Target, a phosphoenolpyruvate–glycerone phosphotransferase from Actinomycetes: MVGLVLVSHSAGLATEAVALVLGIAGRDPPVAAAGGTDDGRLGTSLDLIEAAVRAVDQGDGVVLVPDLGSSVLTCRLVEEPGRVVVADVPFVEGAIAAAVTAGTGASLADVLAAAEEARAFRKL

Starting binder, a nanobody: QVQLVESGGGLVQAGGSLRLSCAASGYDVDSYNTGWFRQAPGKEREGVAAMGPGGAWTLYADSVKGRFTISRDKGKNTVYLQMDSLKPEDTATYYCAAYVKLRGEPWTTHWGQGTQVTVSS

The site is a mostly helical surface where the target's greasy Leu46, Leu73, Leu77 and Val78 sit among the charged Glu50, Arg76 and Glu80. The nanobody meets it with all three CDR loops and some framework residues. Numbering runs sequentially along each chain and follows no antibody scheme. None of these binders has been made or tested, so every structure and outcome is computed.

## Step 1: T34I and W57I

The T34I/W57I variant is predicted to be a far worse binder than the starting design. In the binder, Thr34 of CDR1 only grazes the target's Leu77, while Trp57 of CDR2 lies against the target's Arg76. With both turned to isoleucine, no reliable bound structure emerges. Losing a broad ring beside arginine may be costly, but either substitution could be responsible.

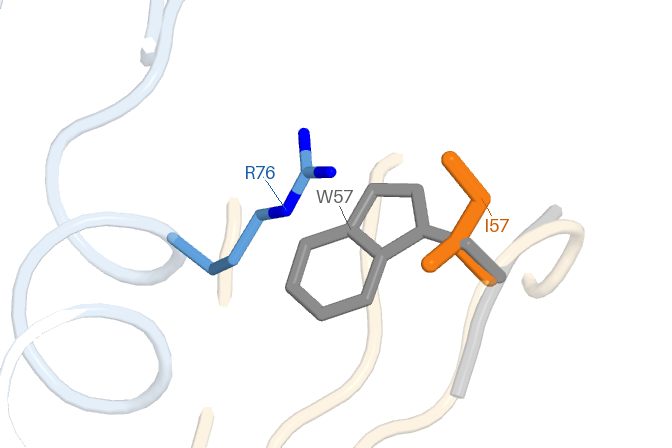
W57I beside Arg76, with the old side chain in gray, the new one in orange and target residues in blue. Dashes in these pictures mark polar contacts in a single prediction; only those that persist from model to model count as bonds in the text.

## Step 2: W57Y and Y99I

Benchmarked against the starting design, the W57Y/Y99I variant ranks far lower for predicted binding. The binder's Tyr99, in CDR3, normally rests on the target's Glu50, Leu77 and Val78. Isoleucine has less reach and no polar tip, and tyrosine at 57 offers Arg76 a smaller ring. The complex becomes uncertain, and the two effects cannot be separated.

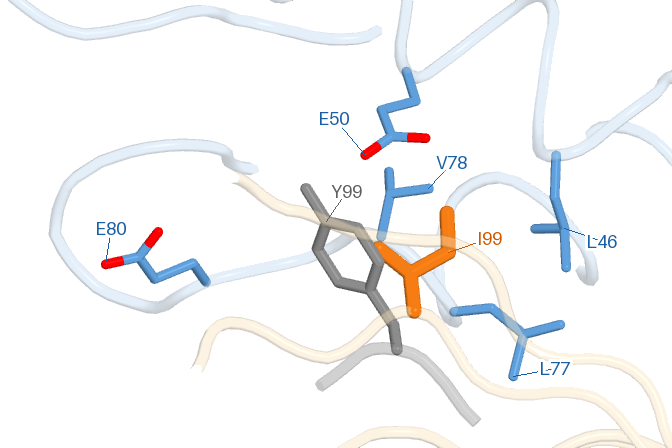
Y99I among the target's Glu50, Leu77, Val78 and Glu80.

## Step 3: Y99S

The Y99S form of the binder is expected to grip the target less tightly, and it has no dependable placement. Serine keeps a hydroxyl but is probably too short to span the target's Glu50, Leu77 and Val78 as tyrosine does.

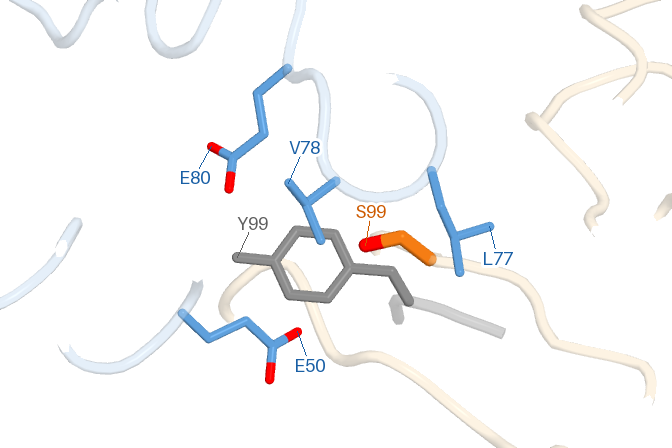
Y99S near the target's Glu50, Leu77, Val78 and Glu80.

## Step 4: L59R

In the modelling, L59R appears to compromise binding. The binder's Leu59, in CDR2, nestles against the target's Leu73 and Arg76. How arginine would sit is unresolved, but it plausibly suits neither neighbor, bringing a charge to the leucine and a like charge to the arginine.

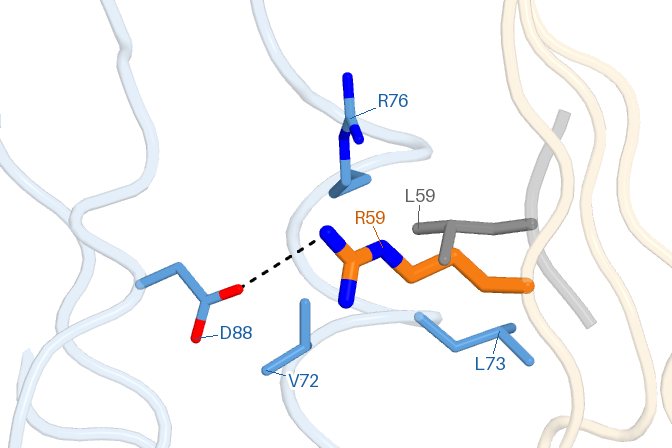
L59R with the target's Val72, Leu73, Arg76 and Asp88.

## Step 5: P53W and Y99K

The P53W/Y99K variant is a better predicted binder than the starting design. Where Tyr99 simply packed, Lys99 forms salt bridges with the target's Glu50 and Glu80, hydrogen bonds to the backbone of Val78, and leans on Val78 and Glu80. A long, flexible chain ending in a positive charge is a natural fit between two carboxylates.

Elsewhere in the binder, Trp107 gains contact with the target's Pro81, while Asn33 loses its backbone hydrogen bond and packing with Leu77, and Phe37 leaves Leu46. Position 53, in CDR2, makes no lasting contact as proline or tryptophan. That points toward the lysine, though it is not tried alone. Both substitutions are carried forward.

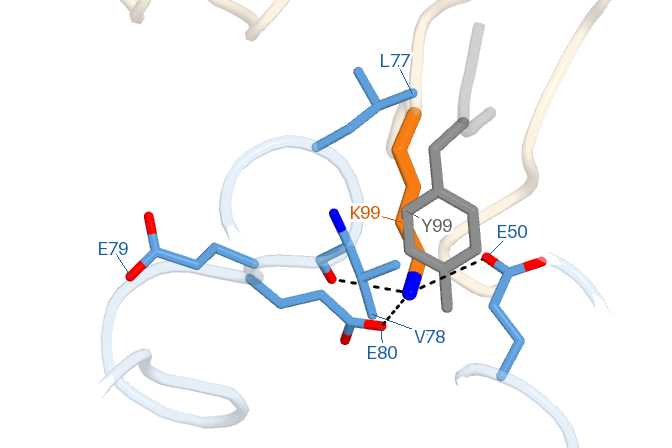
Y99K among the target's Glu50, Leu77, Val78 and Glu80.

## Step 6: G35W

Set against the best design so far, the G35W variant ranks far lower for computed binding. The binder's Gly35, in CDR1, just brushes the target's Leu77. With tryptophan there, the nanobody finds no convincing fit, which suggests there is little room for a bulky side chain.

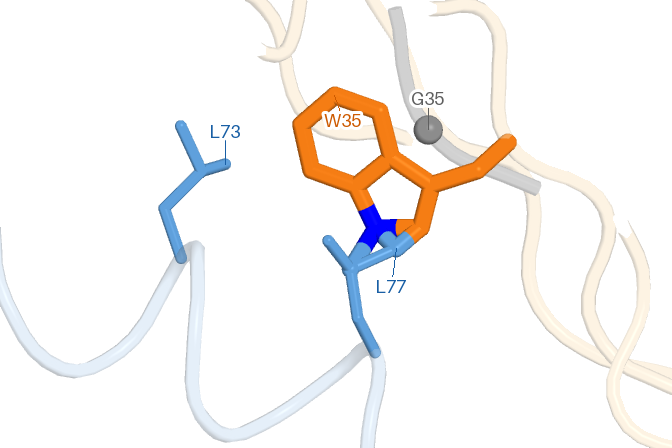
G35W beside the target's Leu73 and Leu77.

## Step 7: L59V

The L59V form is predicted to hold the target less tightly than the best design so far. Valine still touches the target's Leu73 but, being a carbon shorter, no longer reaches Arg76. The binder's Asn33 and Phe37 recover their packing on Leu77 and Leu46 respectively, which apparently does not make up the loss.

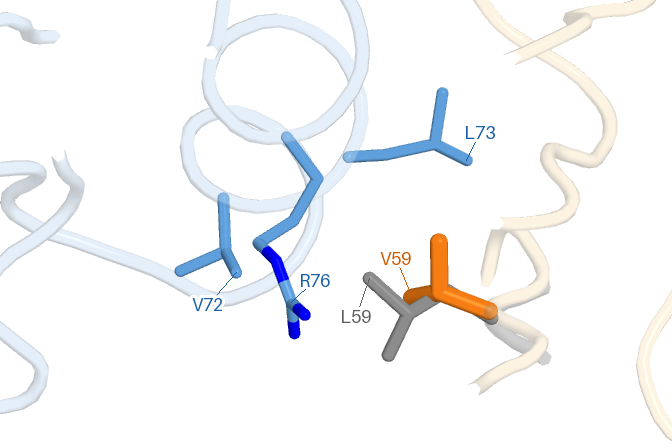
L59V facing the target's Val72, Leu73 and Arg76.

## Step 8: L59Y

By prediction, L59Y appears to weaken binding severely. Leucine's contacts with the target's Leu73 and Arg76 give way to an ill-defined complex. Valine seems too short for this spot, and tyrosine may be too long and rigid, so the preference looks like one of shape as well as greasiness.

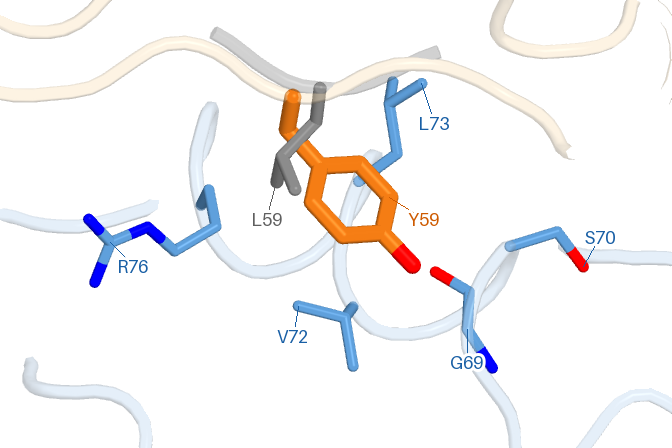
L59Y near the target's Gly69, Val72, Leu73 and Arg76.

## Step 9: W53R and K99R

The W53R/K99R variant is modelled as about as good a binder as the best design so far. Arg99 keeps the salt bridges to the target's Glu50 and Glu80 and packs against Glu50 and Val78, although the hydrogen bond to Val78's backbone and the packing on Glu80 are gone. Arg53 touches the target's Pro81, where Trp53 had no regular partner.

Either long, positive side chain seems workable at 99, though the two substitutions could be offsetting each other. Trp53 and Lys99 stay.

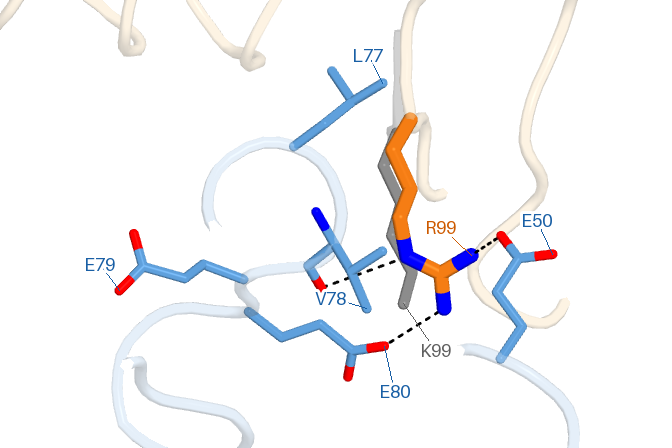
K99R with the target's Glu50, Val78 and Glu80.

## Step 10: W57M

Compared with the best design so far, the W57M variant ranks far lower for predicted binding, and its position on the target is unclear. This time the binder's Trp57 is replaced alone. Methionine is sizeable and hydrophobic, but it lacks the wide aromatic face that probably makes tryptophan a good partner for the target's Arg76.

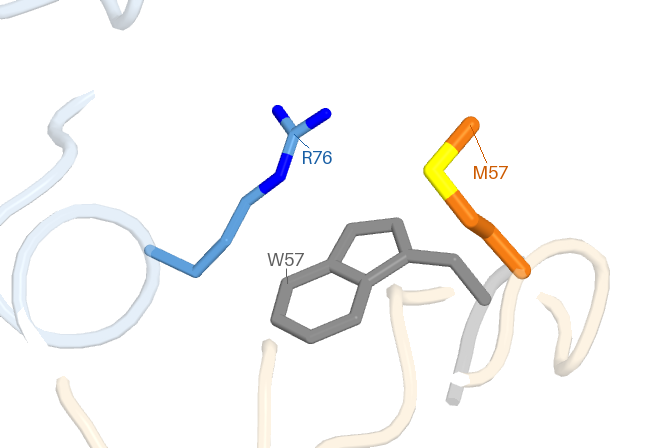
W57M next to the target's Arg76.

## Step 11: K99D

The K99D form is expected to grip the target far less tightly. No trustworthy complex is obtained, but the chemistry suggests a reason: aspartate puts a short, negative side chain where lysine bridged the target's Glu50 and Glu80, likely turning attraction into repulsion.

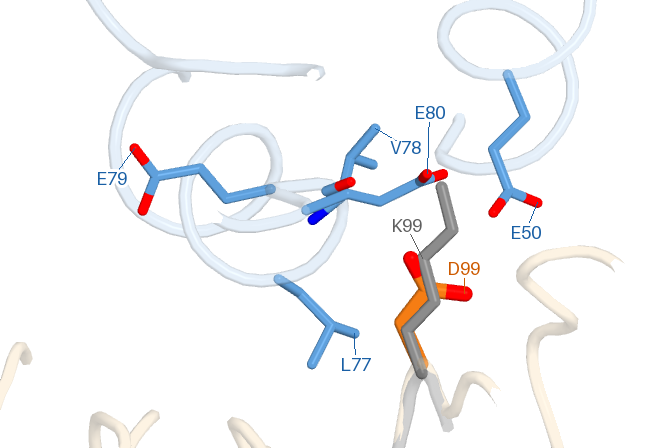
K99D laid onto the earlier design's pose, near the target's Glu50, Val78 and Glu80.

## Step 12: K99S

In the calculations, K99S appears to undermine binding badly, again leaving no settled arrangement. Serine brings no negative charge to repel the target's Glu50 and Glu80, so avoiding repulsion is evidently not enough. The likely cost is the loss of lysine's salt bridges and its reach to Val78.

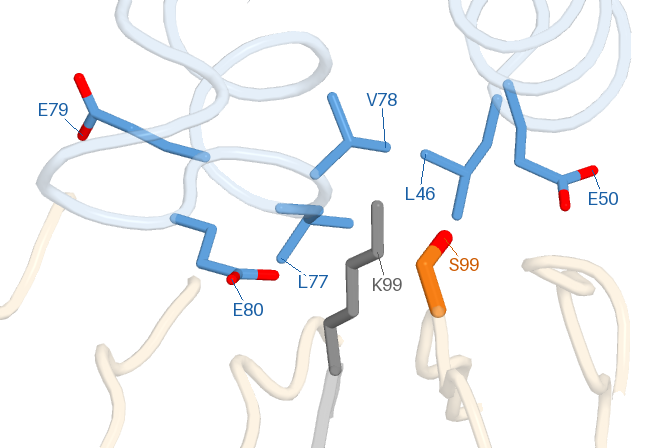
K99S near the target's Glu50, Leu77, Val78 and Glu80.

## Step 13: L59F and W107R

The L59F/W107R variant is predicted to be a far worse binder than the best design so far. The binder's Trp107, in CDR3, hydrogen bonds to the target's Glu80 and covers both Glu80 and Pro81. Arginine might pair with the glutamate but gives up the ring, while phenylalanine at 59 may fit as poorly beside Leu73 and Arg76 as tyrosine seems to. With no reliable structure, neither can be singled out.

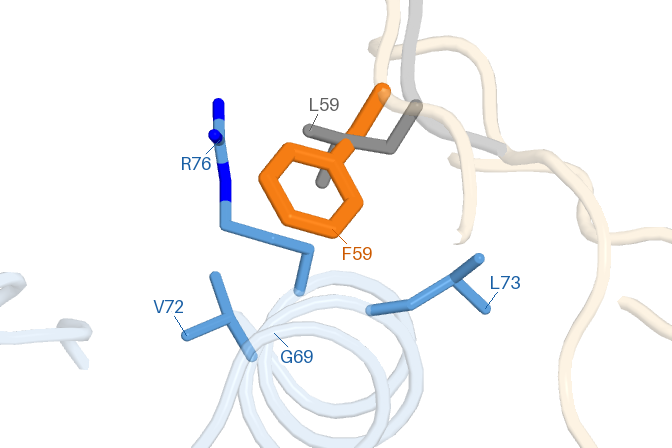
L59F with the target's Gly69, Val72, Leu73 and Arg76.

## Step 14: T34D

Benchmarked against the best design so far, the T34D variant ranks higher for computed binding. Aspartate only skims the target's Leu77, as threonine did, so its own contacts do not explain the gain. Nearby, the binder's Asn33 packs against Leu77 again and Phe37 returns to Leu46. A subtle adjustment of CDR1 is possible, although the same contacts came back with L59V without a net benefit. Asp34 is carried forward.

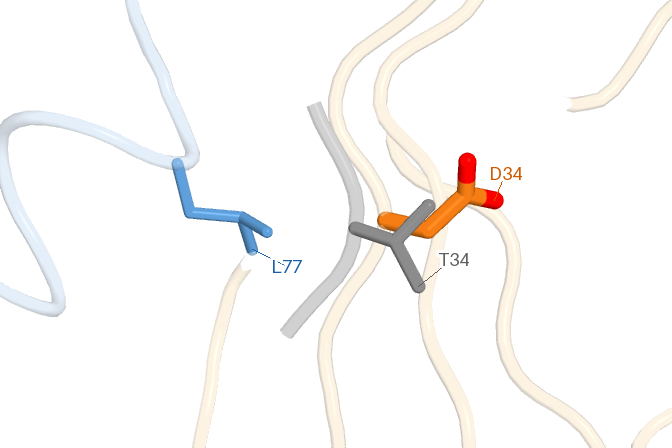
T34D beside the target's Leu77.

## Step 15: D34K and W57L

The D34K/W57L form is modelled as holding the target far more loosely, with no clear docking position. The charge at binder position 34 is reversed at the edge of the target's Leu77, and the ring against Arg76 is removed. Given the result with W57M, the second change could be enough, but the lysine's share is unknown.

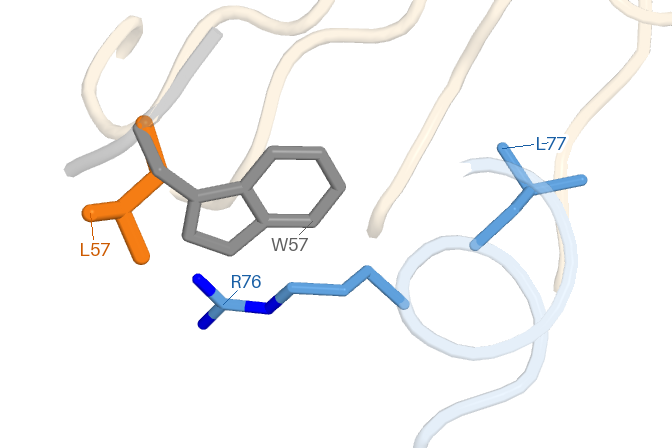
W57L laid onto the earlier design's pose, near the target's Arg76 and Leu77.

## Step 16: D34P and G35R

As computed, D34P with G35R appears to damage binding heavily. Both original binder residues make only glancing contact with the target's Leu77, and the variant has no credible bound structure. Proline may distort the backbone, while arginine may crowd a spot where tryptophan also fares poorly.

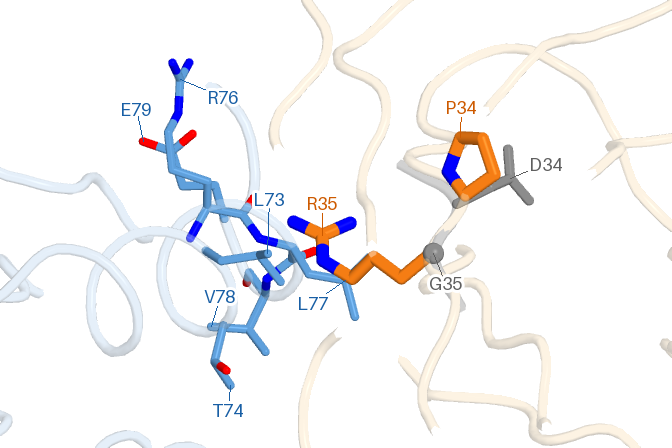
G35R and D34P laid onto the earlier design's pose, facing the target's Leu73, Thr74, Arg76 and Leu77.

## Step 17: T109S

The T109S variant is a far worse predicted binder than the best design so far. The binder's Thr109, in CDR3, hydrogen bonds to the target's Glu50 and packs against Leu46. Serine keeps the hydrogen bond but loses the Leu46 contact, and the binder's Lys99 also stops packing on Val78. The only chemical difference is a methyl group, so that small hydrophobic contact seems to matter a great deal.

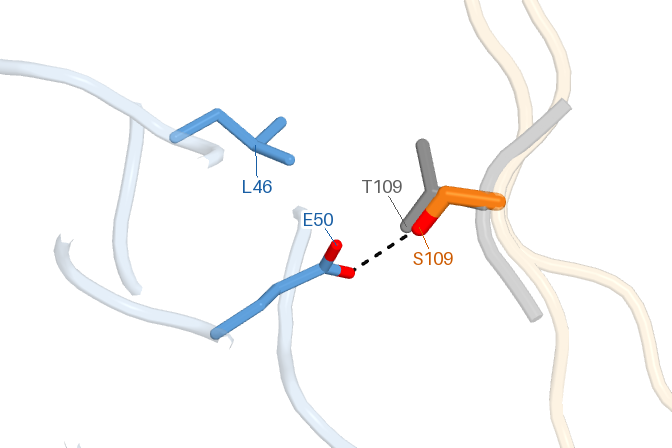
T109S with the target's Leu46 and Glu50.

## Step 18: L102P and T109V

Set against the best design so far, the L102P/T109V variant ranks higher for predicted binding. Valine swaps threonine's hydroxyl for a second methyl, giving up the hydrogen bond and packing against both Leu46 and Glu50 of the target. Together with the serine result, this suggests that position 109 needs its branched shape more than its hydroxyl.

Other binder residues shift too. Asn33 gains a hydrogen bond to the backbone of the target's Glu79, Phe37 reaches Thr74, Lys99 packs on Glu50, and Glu44 no longer sits close to the like-charged Asp38. Position 102 has no persistent target contact before or after, but proline could help by stiffening CDR3, so the credit cannot be divided. Both substitutions are kept.

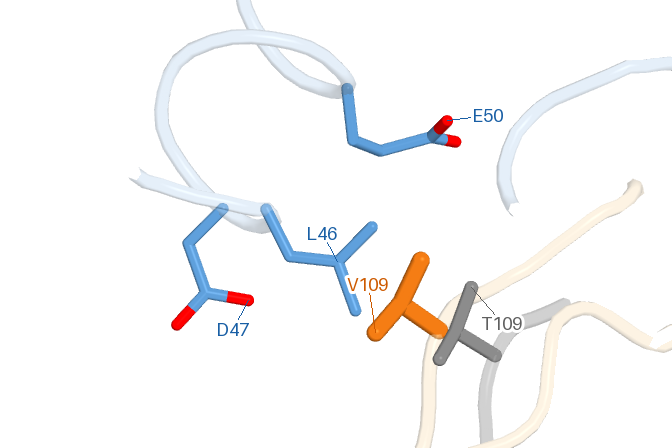
T109V with the target's Leu46, Asp47 and Glu50.

## The final design

The best design overall carries T34D, P53W, Y99K, L102P and T109V. It is predicted to bind far better than the starting nanobody, and its interface is modelled with confidence.

Final sequence: QVQLVESGGGLVQAGGSLRLSCAASGYDVDSYNDGWFRQAPGKEREGVAAMGWGGAWTLYADSVKGRFTISRDKGKNTVYLQMDSLKPEDTATYYCAAKVKPRGEPWTVHWGQGTQVTVSS

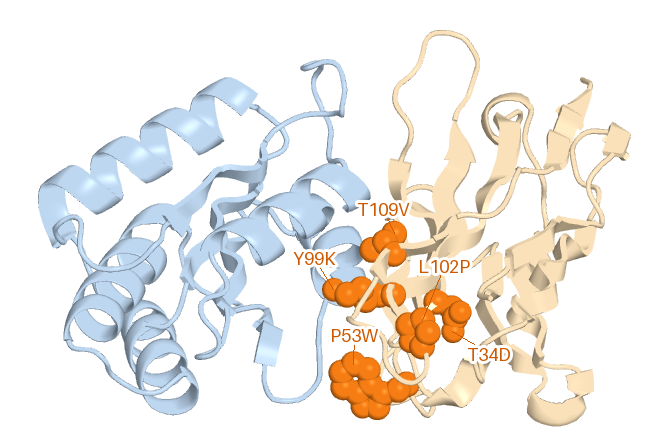
The whole final complex, with the target in pale blue, the binder in pale orange and the side chains that differ from the start as orange spheres.

## What this target wants

The predictions favor a binder that covers the target's leucines closely and complements the charges around them. At binder position 99, that means a long, positive side chain bridging the target's Glu50 and Glu80. Lysine does so despite lying near the target's Arg54, and arginine looks comparable. In CDR2, they favor tryptophan at 57 against Arg76, and leucine at 59 against Val72, Leu73 and Arg76. Position 109 suits a small, branched residue that reaches Leu46, such as valine or threonine. Aspartate is favored at 34, for reasons that remain unclear.

The rest of the modelled interface is less explored. The binder's Asn33 hydrogen bonds to the target's backbone, and Trp107 covers Glu80 and Pro81, with Trp53 also touching Pro81 in the final design. Phe37, Ala50 and Trp111 line the target's leucine patch.

The predictions argue against short or acidic residues at 99, giving up the tryptophan at 57, shorter, aromatic or positive replacements at 59, serine at 109, and bulk in place of Gly35.